Scientist: A tryptophan stands out on the target, a D,D-heptose 1,7-bisphosphate phosphatase from Acetobacteraceae, right where our 64-residue minibinder sits.

The target sequence is MLERRPIVPGTPALFLDRDGVVNIDTGYLSDPESVTLRDGAAKMIAAFNAAAWPVVIVSNQSGLGRGYFDLCTMLAVQERIEAMLLQEGAYINAVFLCGADPDDISPLAKWRKPEPGMLTTAGLLYGIDLARSVLVGDKISDMQAAASAGLCRGFLVEDCFTSSIQTIPIHTVNHLSEIFPEFLLS

The starting binder is MKKEKHFVIIIVRATRSEKKEIKKRLKELKKENPDIYDYKLKVDDSESDDLDKYDKFVIIFVIR

The two are predicted to dock like this:
């Protein structure tokens, strides 16, 4: 039986993009049976679970705003991802999904990465210490969102190696196994 | 409603005490963000009792 740790206000969190970090990105993923976890994702998450860091997914889901899939479909994909993680001994504390498409000019656009709204909202709702928190993503927009929210650092998971950002340290990694809680204590 | 496609969806697994605190903070969040028109939908978790001892609930912000 896996025991979840509650989110404790005042602690740093591990923020994760979903597609391309937790699961393989297939573009507008809408079929739960097509979910494949990224190698090393469950192990990384479990390590942060064990260190009592809240683990929070923050994901742009523009397929919802574009009408490519509906809410029930999106929730089914998310449920499948979390079920597969649980089978590997890892769990997610909270999930933020923003359905705005890239052209959205409404106030919802503030929550679509690279805007920091999902990160800052997580900080407000759970009392997360954003300044000591980190984000793992596979896109520059993830690093930009982390910097805008004042996170401690970002990890860019990239085959291409290119780093471009600035107001916080960005570490490019080849494998998720390079990311662990003890790294962040130094 | 014509603008329901543009929302933020928050999925939380929480103990009873965590639920109470989250609901309090949601009220504060709504007060501080007048663009949030409503929040709704609580989906009771039809979960496995063996693997998860927390209630799941989904918060959907509706923005006009």
């Amino acid at each position: 039986m896996l025991e979840r740790r509650p989110i404790v206000p005042g602690t740093p969190a591990l923020f994760l993009d979903r597609d391309g970090v937790v699961n393989i990105d297939t573009g507008y993923l809408s079929d739960p049976e097509s979910v494949t976890l990224r190698d090393g994702a469950a192990k990384m998450i479990a390590a942060f679970n064990a260190a009592a860091w809240p683990v929070v997914i923050v994901s742009n889901q523009s397929g919802l705003g574009r009408g490519y899939f509906d809410l029930c479909t999106m929730l089914a994909v998310q449920e499948r991802i979390e079920a597969m993680l649980l089978q590997e001994g890892a769990y997610i504390n909270a999930v933020f999904l923003c359905g705005a498409d890239p052209d959205d000019i409404s106030p919802l656009a503030k929550w679509r990465k690279p805007e920091p709204g999902m990160l800052t909202t997580a900080g407000l709702l759970y009392g997360i210490d954003l300044a000591r928190s980190v984000l793992v993503g596979d896109k520059i927009s993830d690093m930009q969102a982390a910097a805008s929210a004042g996170l401690c650092r970002g990890f860019l998971v990239e085959d291409c190696f290119t780093s471009s950002i600035q107001t916080i340290p960005i570490h490019t990694v080849n494998h998720l196994s390079e990311i662990f809680p003890e790294f962040l204590l130094s | 409603m014509k603008k329901e496609k543009h929302f933020v969806i928050i999925i939380v697994r929480a103990t009873r005490s965590e639920k109470k605190e989250i609901k309090k903070r949601l009220k504060e969040l709504k007060k501080e963000n007048p663009d949030i028109y409503d929040y709704k939908l609580k989906v009771d978790d039809s979960e496995s009792d063996d693997l998860d001892k927390y209630d799941k609930f989904v918060i959907i912000f509706v923005i006009r």

How do they meet?

Colleague: That tryptophan is the target's W111, covered by binder V8, I36 and F61. The binder's first strand pairs with the target's backbone at V95, L97 and G99, while its helix lies against target L124, L125 and Y126. All structures and outcomes here are computed, not measured, so they may be mistaken.

Scientist: Is binding lost with L26N in the binder?

Colleague: Yes, predicted binding declines, so the starting design remains our baseline, the best so far. L26, in the binder's helix, rests on target L125. With asparagine there is no reliable placement of the binder, so I can only infer that a polar amide suits this greasy contact poorly.

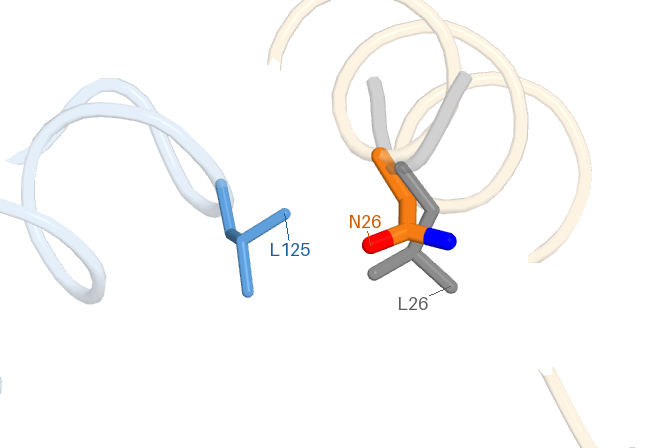
L26N beside target L125, with the old side chain gray, the new one orange and target residues blue. In every panel, a dashed line is a polar contact in that particular model; the text counts only contacts that most of the models share.

Scientist: Tell me if E18L with I63E compromises binding.

Colleague: Yes, predicted binding is compromised. Helix residue E18 touches target P6 and hydrogen-bonds to the backbone of target I7, which a leucine side chain cannot do. I63, on the third strand, lies against target P107 and L108, an awkward place for a charge. The variant's pose is uncertain, and either edit could be responsible.

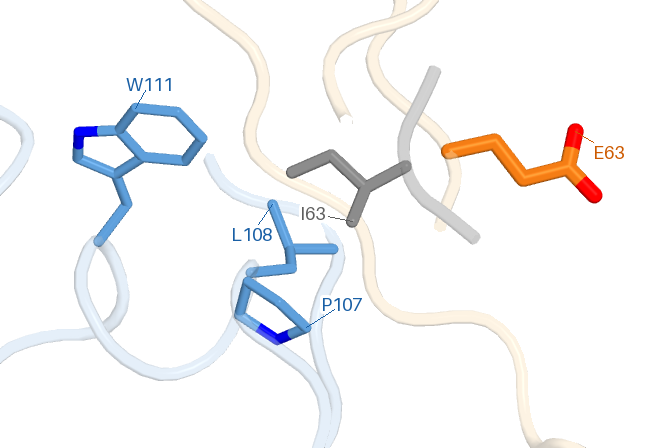
I63E, laid onto the earlier design's pose, with target P107, L108 and W111.

Scientist: Is I10V plus I22L a gain-of-affinity pair?

Colleague: Yes, predicted affinity improves, and this becomes the baseline. On the first strand, the smaller V10 keeps the contact with target F96. In the helix, I22 leans on target Y126, whereas L22 only grazes target L125. Binder D35 gains a salt bridge to target K110, while binder H6 and F7 give up contacts. The gain can't be assigned to either edit.

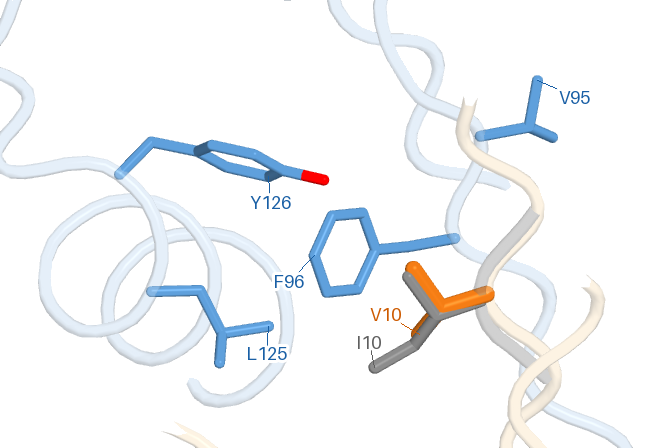
I10V with target V95, F96, L125 and Y126.

Scientist: Up, down or flat: how does the L41I variant affect binding?

Colleague: Up, in the prediction, so I41 is carried forward. Neither side chain at this second-strand position makes lasting contact with the target. Elsewhere, binder V58 picks up target L75 and binder L29 lets go of target L125. Isoleucine favors strands and may steady the fold, but the contacts don't explain the result.

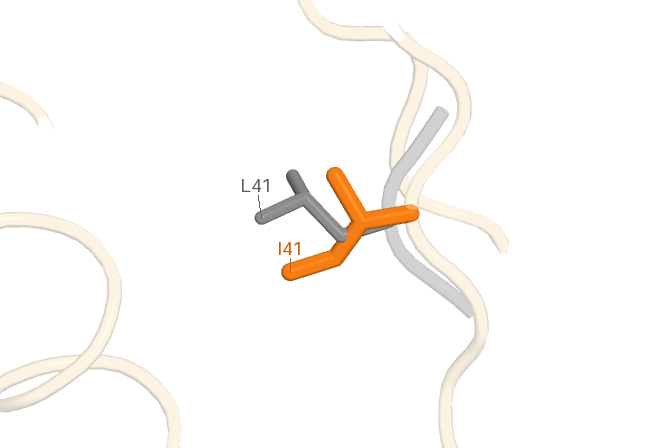
L41I, with no target residue close enough to be drawn.

Scientist: Would V12E tighten or loosen the grip on the target?

Colleague: Loosen it considerably, as modelled. V12, on the first strand, nestles against target A94 and Y126, while glutamate just brushes target N93. The binder shifts, and its R13 loses a salt bridge to target E82. A charge is probably too costly to bury in this hydrophobic spot.

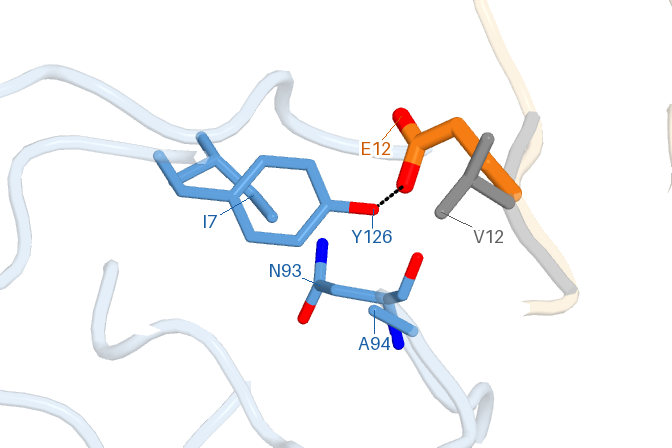
V12E with target I7, N93, A94 and Y126.

Scientist: Say we engineered I9F and R13E into the binder. Gain, loss or no real change?

Colleague: A large predicted loss. Both are on the first strand. F9 keeps isoleucine's contacts with target L71 and M74 and the backbone pairing with L97, and it reaches target L64 too. E13 trades the salt bridge with target E82 for a backbone hydrogen bond to target R4. Binder V12 and V58 also lose hold of target Y126 and L75, respectively. This variant alone can't apportion the blame.

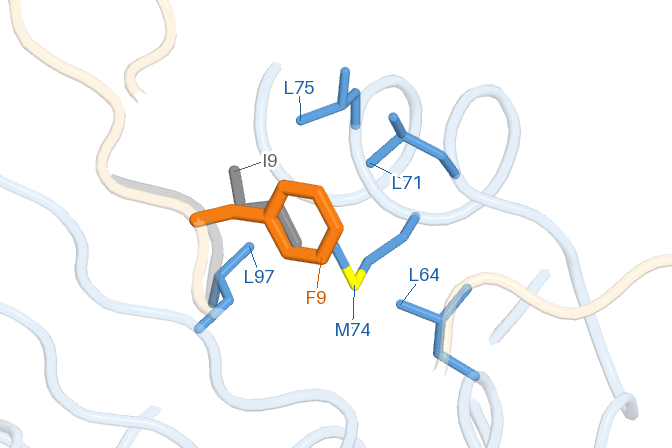
I9F with target L64, L71, M74, L75 and L97.

Scientist: Is binding lost with N33D?

Colleague: Yes, it is expected to decline. N33, in a binder loop, lightly touches target W111 and T121, and aspartate keeps only the touch on W111. Binder V8 slips off target C98, and binder L29 off target T121. A negative charge may be unwelcome beside the tryptophan, though such faint contacts are thin evidence.

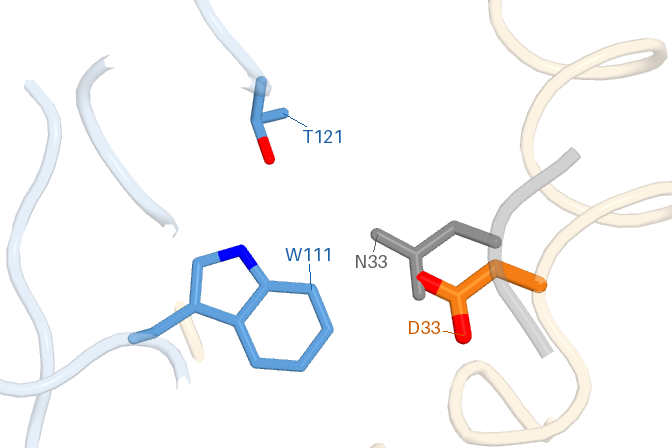
N33D with target W111 and T121.

Scientist: Tell me if N33K with R64F compromises binding.

Colleague: It does in the prediction. K33 settles against target L124 instead of W111 and T121. The terminal R64 skims target P107, while F64 finds no stable partner. The binder's helix gains contacts around target L124 to Y126, but binder I36 leaves target W111 and binder V12 leaves Y126. Neither charge tried at 33 has helped, although R64F clouds this case.

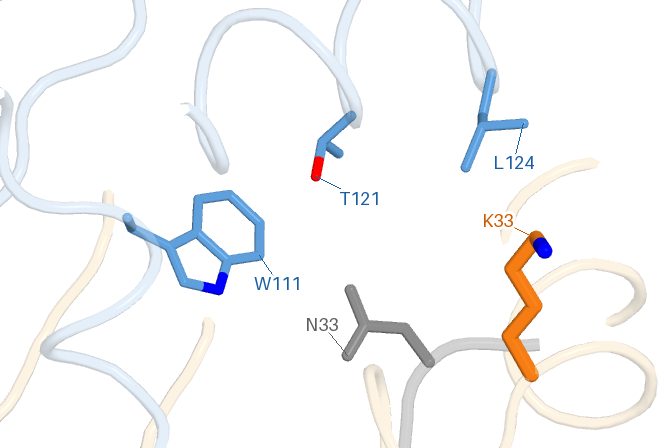
N33K with target W111, T121 and L124.

Scientist: Is R13E on its own a gain-of-affinity edit?

Colleague: No, it reduces predicted affinity. Binder R13 sits between opposite target charges, pairing with E82 while lying against R4. Glutamate reverses this, pairing with R4 but facing the like charge of E82. Arginine seems the better compromise, perhaps because its long chain also packs against R4. The drop is smaller than with I9F included, suggesting that phenylalanine added to that earlier loss.

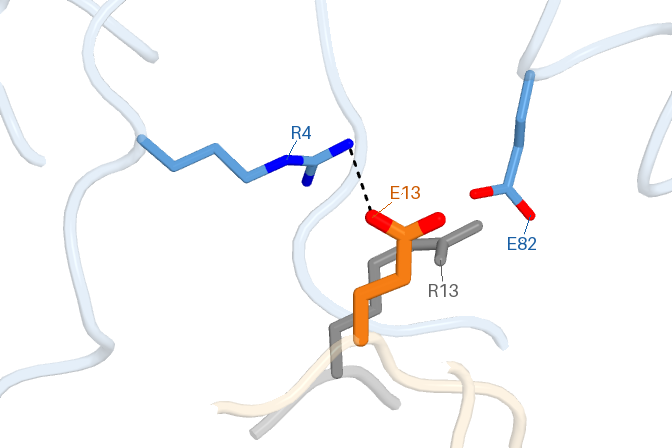
R13E with target R4 and E82.

Scientist: Up, down or flat for R25Q?

Colleague: Flat, as computed, so the baseline keeps R25. This helix arginine lies along target L125, and the shorter glutamine hardly reaches it. Neither the charge nor that full contact appears essential.

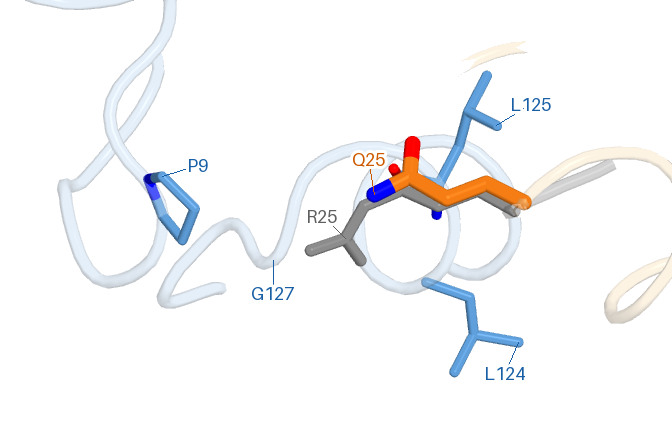
R25Q with target P9, L124, L125 and G127.

Scientist: Would E4W with I9W tighten or loosen the grip?

Colleague: Loosen it sharply, the prediction says. Binder loop residue E4 rests on target L64 and L71, and W4 holds on to neither. W9 retains target L71, M74 and the L97 pairing and adds L64, but binder F7 loses its backbone bond to target G99, and binder V12 comes off target A94. The bulky ring may disturb the strand's seating, though E4W could contribute.

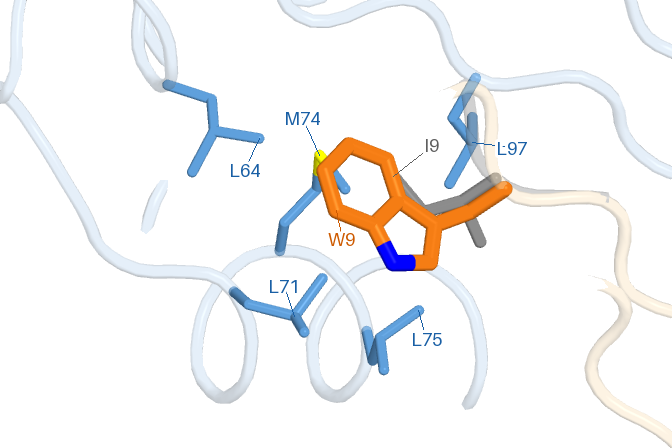
I9W with target L64, L71, M74, L75 and L97.

Scientist: Say we put in I9F and Y39F. Gain, loss or no real change?

Colleague: A predicted loss. Position 39, on the second strand, stays clear of the target either way. F9 again adds target L64 to the existing contacts, and binder Y37 gains target W111. However, binder V12 loses target Y126 and binder R13 loses its bridge to target E82. I suspect the ring at 9, but Y39F could act through the fold.

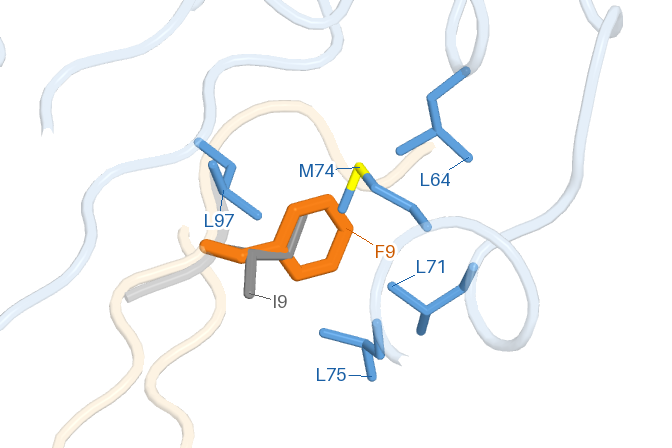
I9F with target L64, L71, M74, L75 and L97.

Scientist: Is binding lost with I11L?

Colleague: Yes, predicted binding falls steeply. Both residues, in the middle of the first strand, contact target L75, Q78 and V95 and pair with the V95 backbone. Binder V58 loses target L75 and binder L22 gains target L125, which hardly explains so large a drop. Isoleucine branches closer to the backbone, and that may both favor the strand and fit this site better.

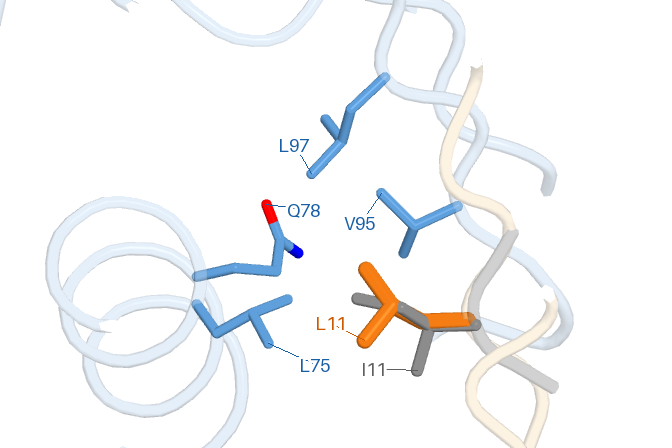
I11L with target L75, Q78, V95 and L97.

Scientist: Tell me if L29Y with K56A compromises binding.

Colleague: Yes, severely, by the prediction. Helix residue L29 fits against target T121 and L124, while third-strand K56 only just reaches target E79. The variant has no trustworthy pose from which to read new contacts. Tyrosine may be too large there, but removing a positive charge near E79 could also matter.

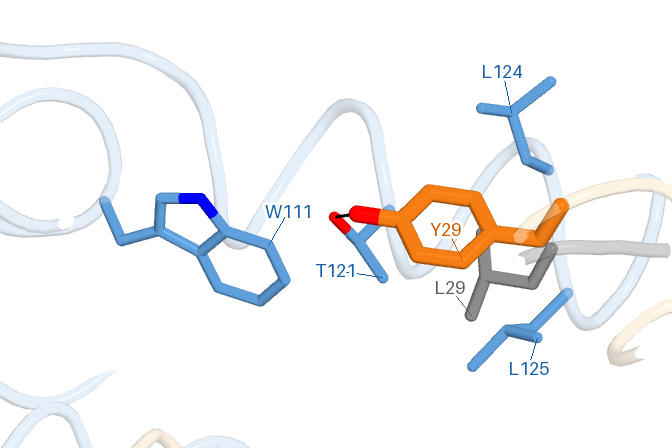
L29Y with target W111, T121, L124 and L125.

Scientist: Is I9F plus V12W a gain-of-affinity pair?

Colleague: No, it greatly reduces predicted affinity. F9 reaches target L64 as before. W12 keeps valine's partners, target A94 and Y126, adds L125 and hydrogen-bonds to Y126, while binder V8 loses target C98. The added contacts don't account for the loss. Large rings may crowd the paired strand, although V12W isn't tested alone.

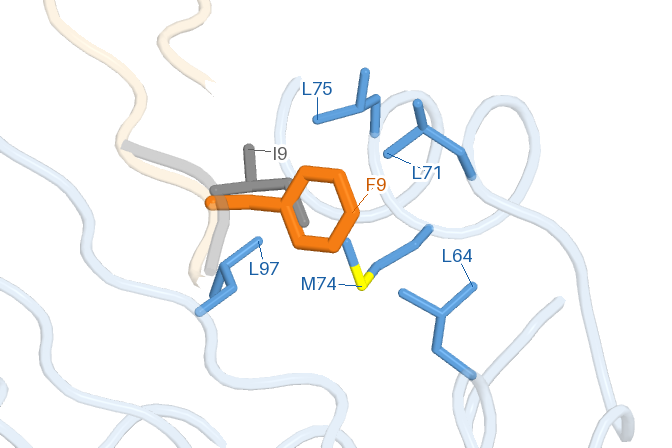
I9F with target L64, L71, M74, L75 and L97.

Scientist: Up, down or flat for V12M with L29I?

Colleague: Up, as modelled, and this is the new baseline. M12 keeps target A94 and Y126 and extends to L125. I29 keeps target T121 and L124 and also reaches L125. Binder E32 and N33 settle onto target L124 and W111, respectively, outweighing, it seems, losses at binder F7, V8 and L26. Flexible methionine may fill space that a rigid tryptophan would crowd, but the credit belongs to the pair.

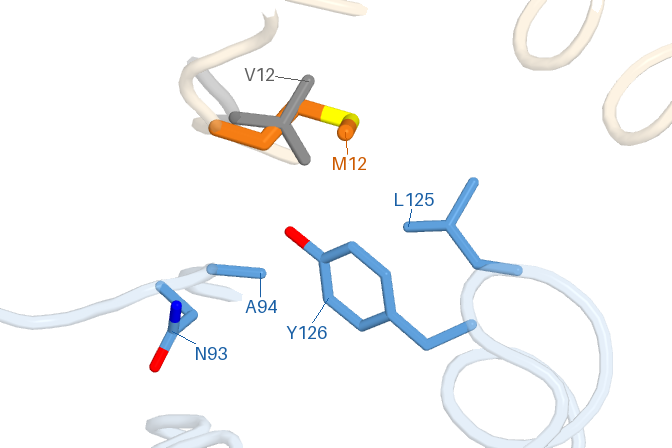
V12M with target N93, A94, L125 and Y126.

Scientist: Would M12E tighten or loosen the grip?

Colleague: It is expected to loosen it a great deal. Methionine's packing against target A94, L125 and Y126 gives way to glancing contacts with R4, N93, A94 and Y126. The binder shifts, and its D35 loses a hydrogen bond to target W111. As with V12E, the site appears to reject a negative charge.

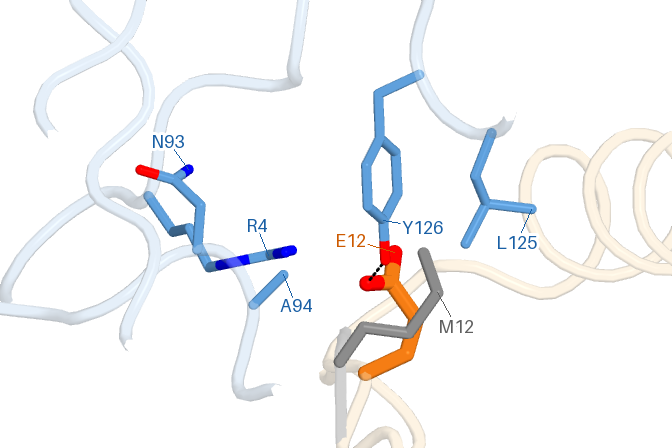
M12E with target R4, N93, A94, L125 and Y126.

Scientist: Which design comes out best overall?

Colleague: The one carrying I10V, V12M, I22L, L29I and L41I. It is predicted to bind far better than the start, with a confidently modelled interface.

Its sequence is MKKEKHFVIVIMRATRSEKKELKKRLKEIKKENPDIYDYKIKVDDSESDDLDKYDKFVIIFVIR

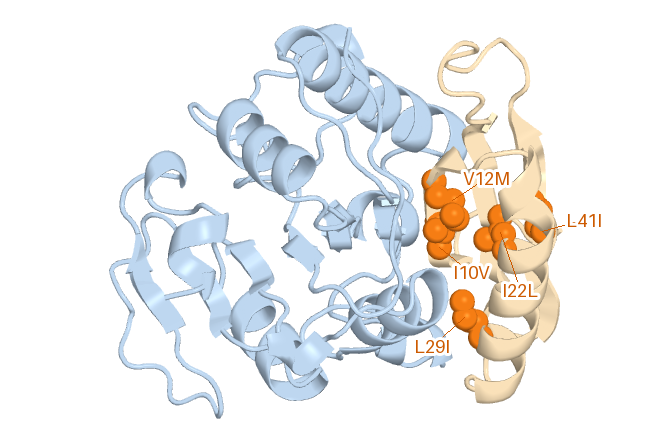
The final complex, with the target pale blue, the binder pale orange and side chains that differ from the start as orange spheres.

Scientist: So what does this target want from a binder?

Colleague: The predictions favor a hydrophobic strand paired with target V95 and L97. That means isoleucine at binder 9 against target L71 and M74, valine at 10 on target F96, and isoleucine at 11 against target L75 and Q78. Position 12 suits a moderately sized nonpolar residue such as methionine against target A94, L125 and Y126, and arginine is preferred to glutamate at 13.

In the helix, they favor aliphatic residues at 26 and 29, near the target's T121, L124 and L125, while 25 tolerates glutamine. Binder V8, N33, D35, I36 and I63 surround target W111, and isoleucine at 41 helps from outside the interface.

They argue against glutamate at 12, leucine at 11, asparagine at 26 and aspartate at 33. Aromatics at 9, 12 or 29, lysine at 33 and glutamate at 63 also look unfavorable, though each appears only alongside another edit. Around the paired strand, fit seems to matter more than reaching extra target residues.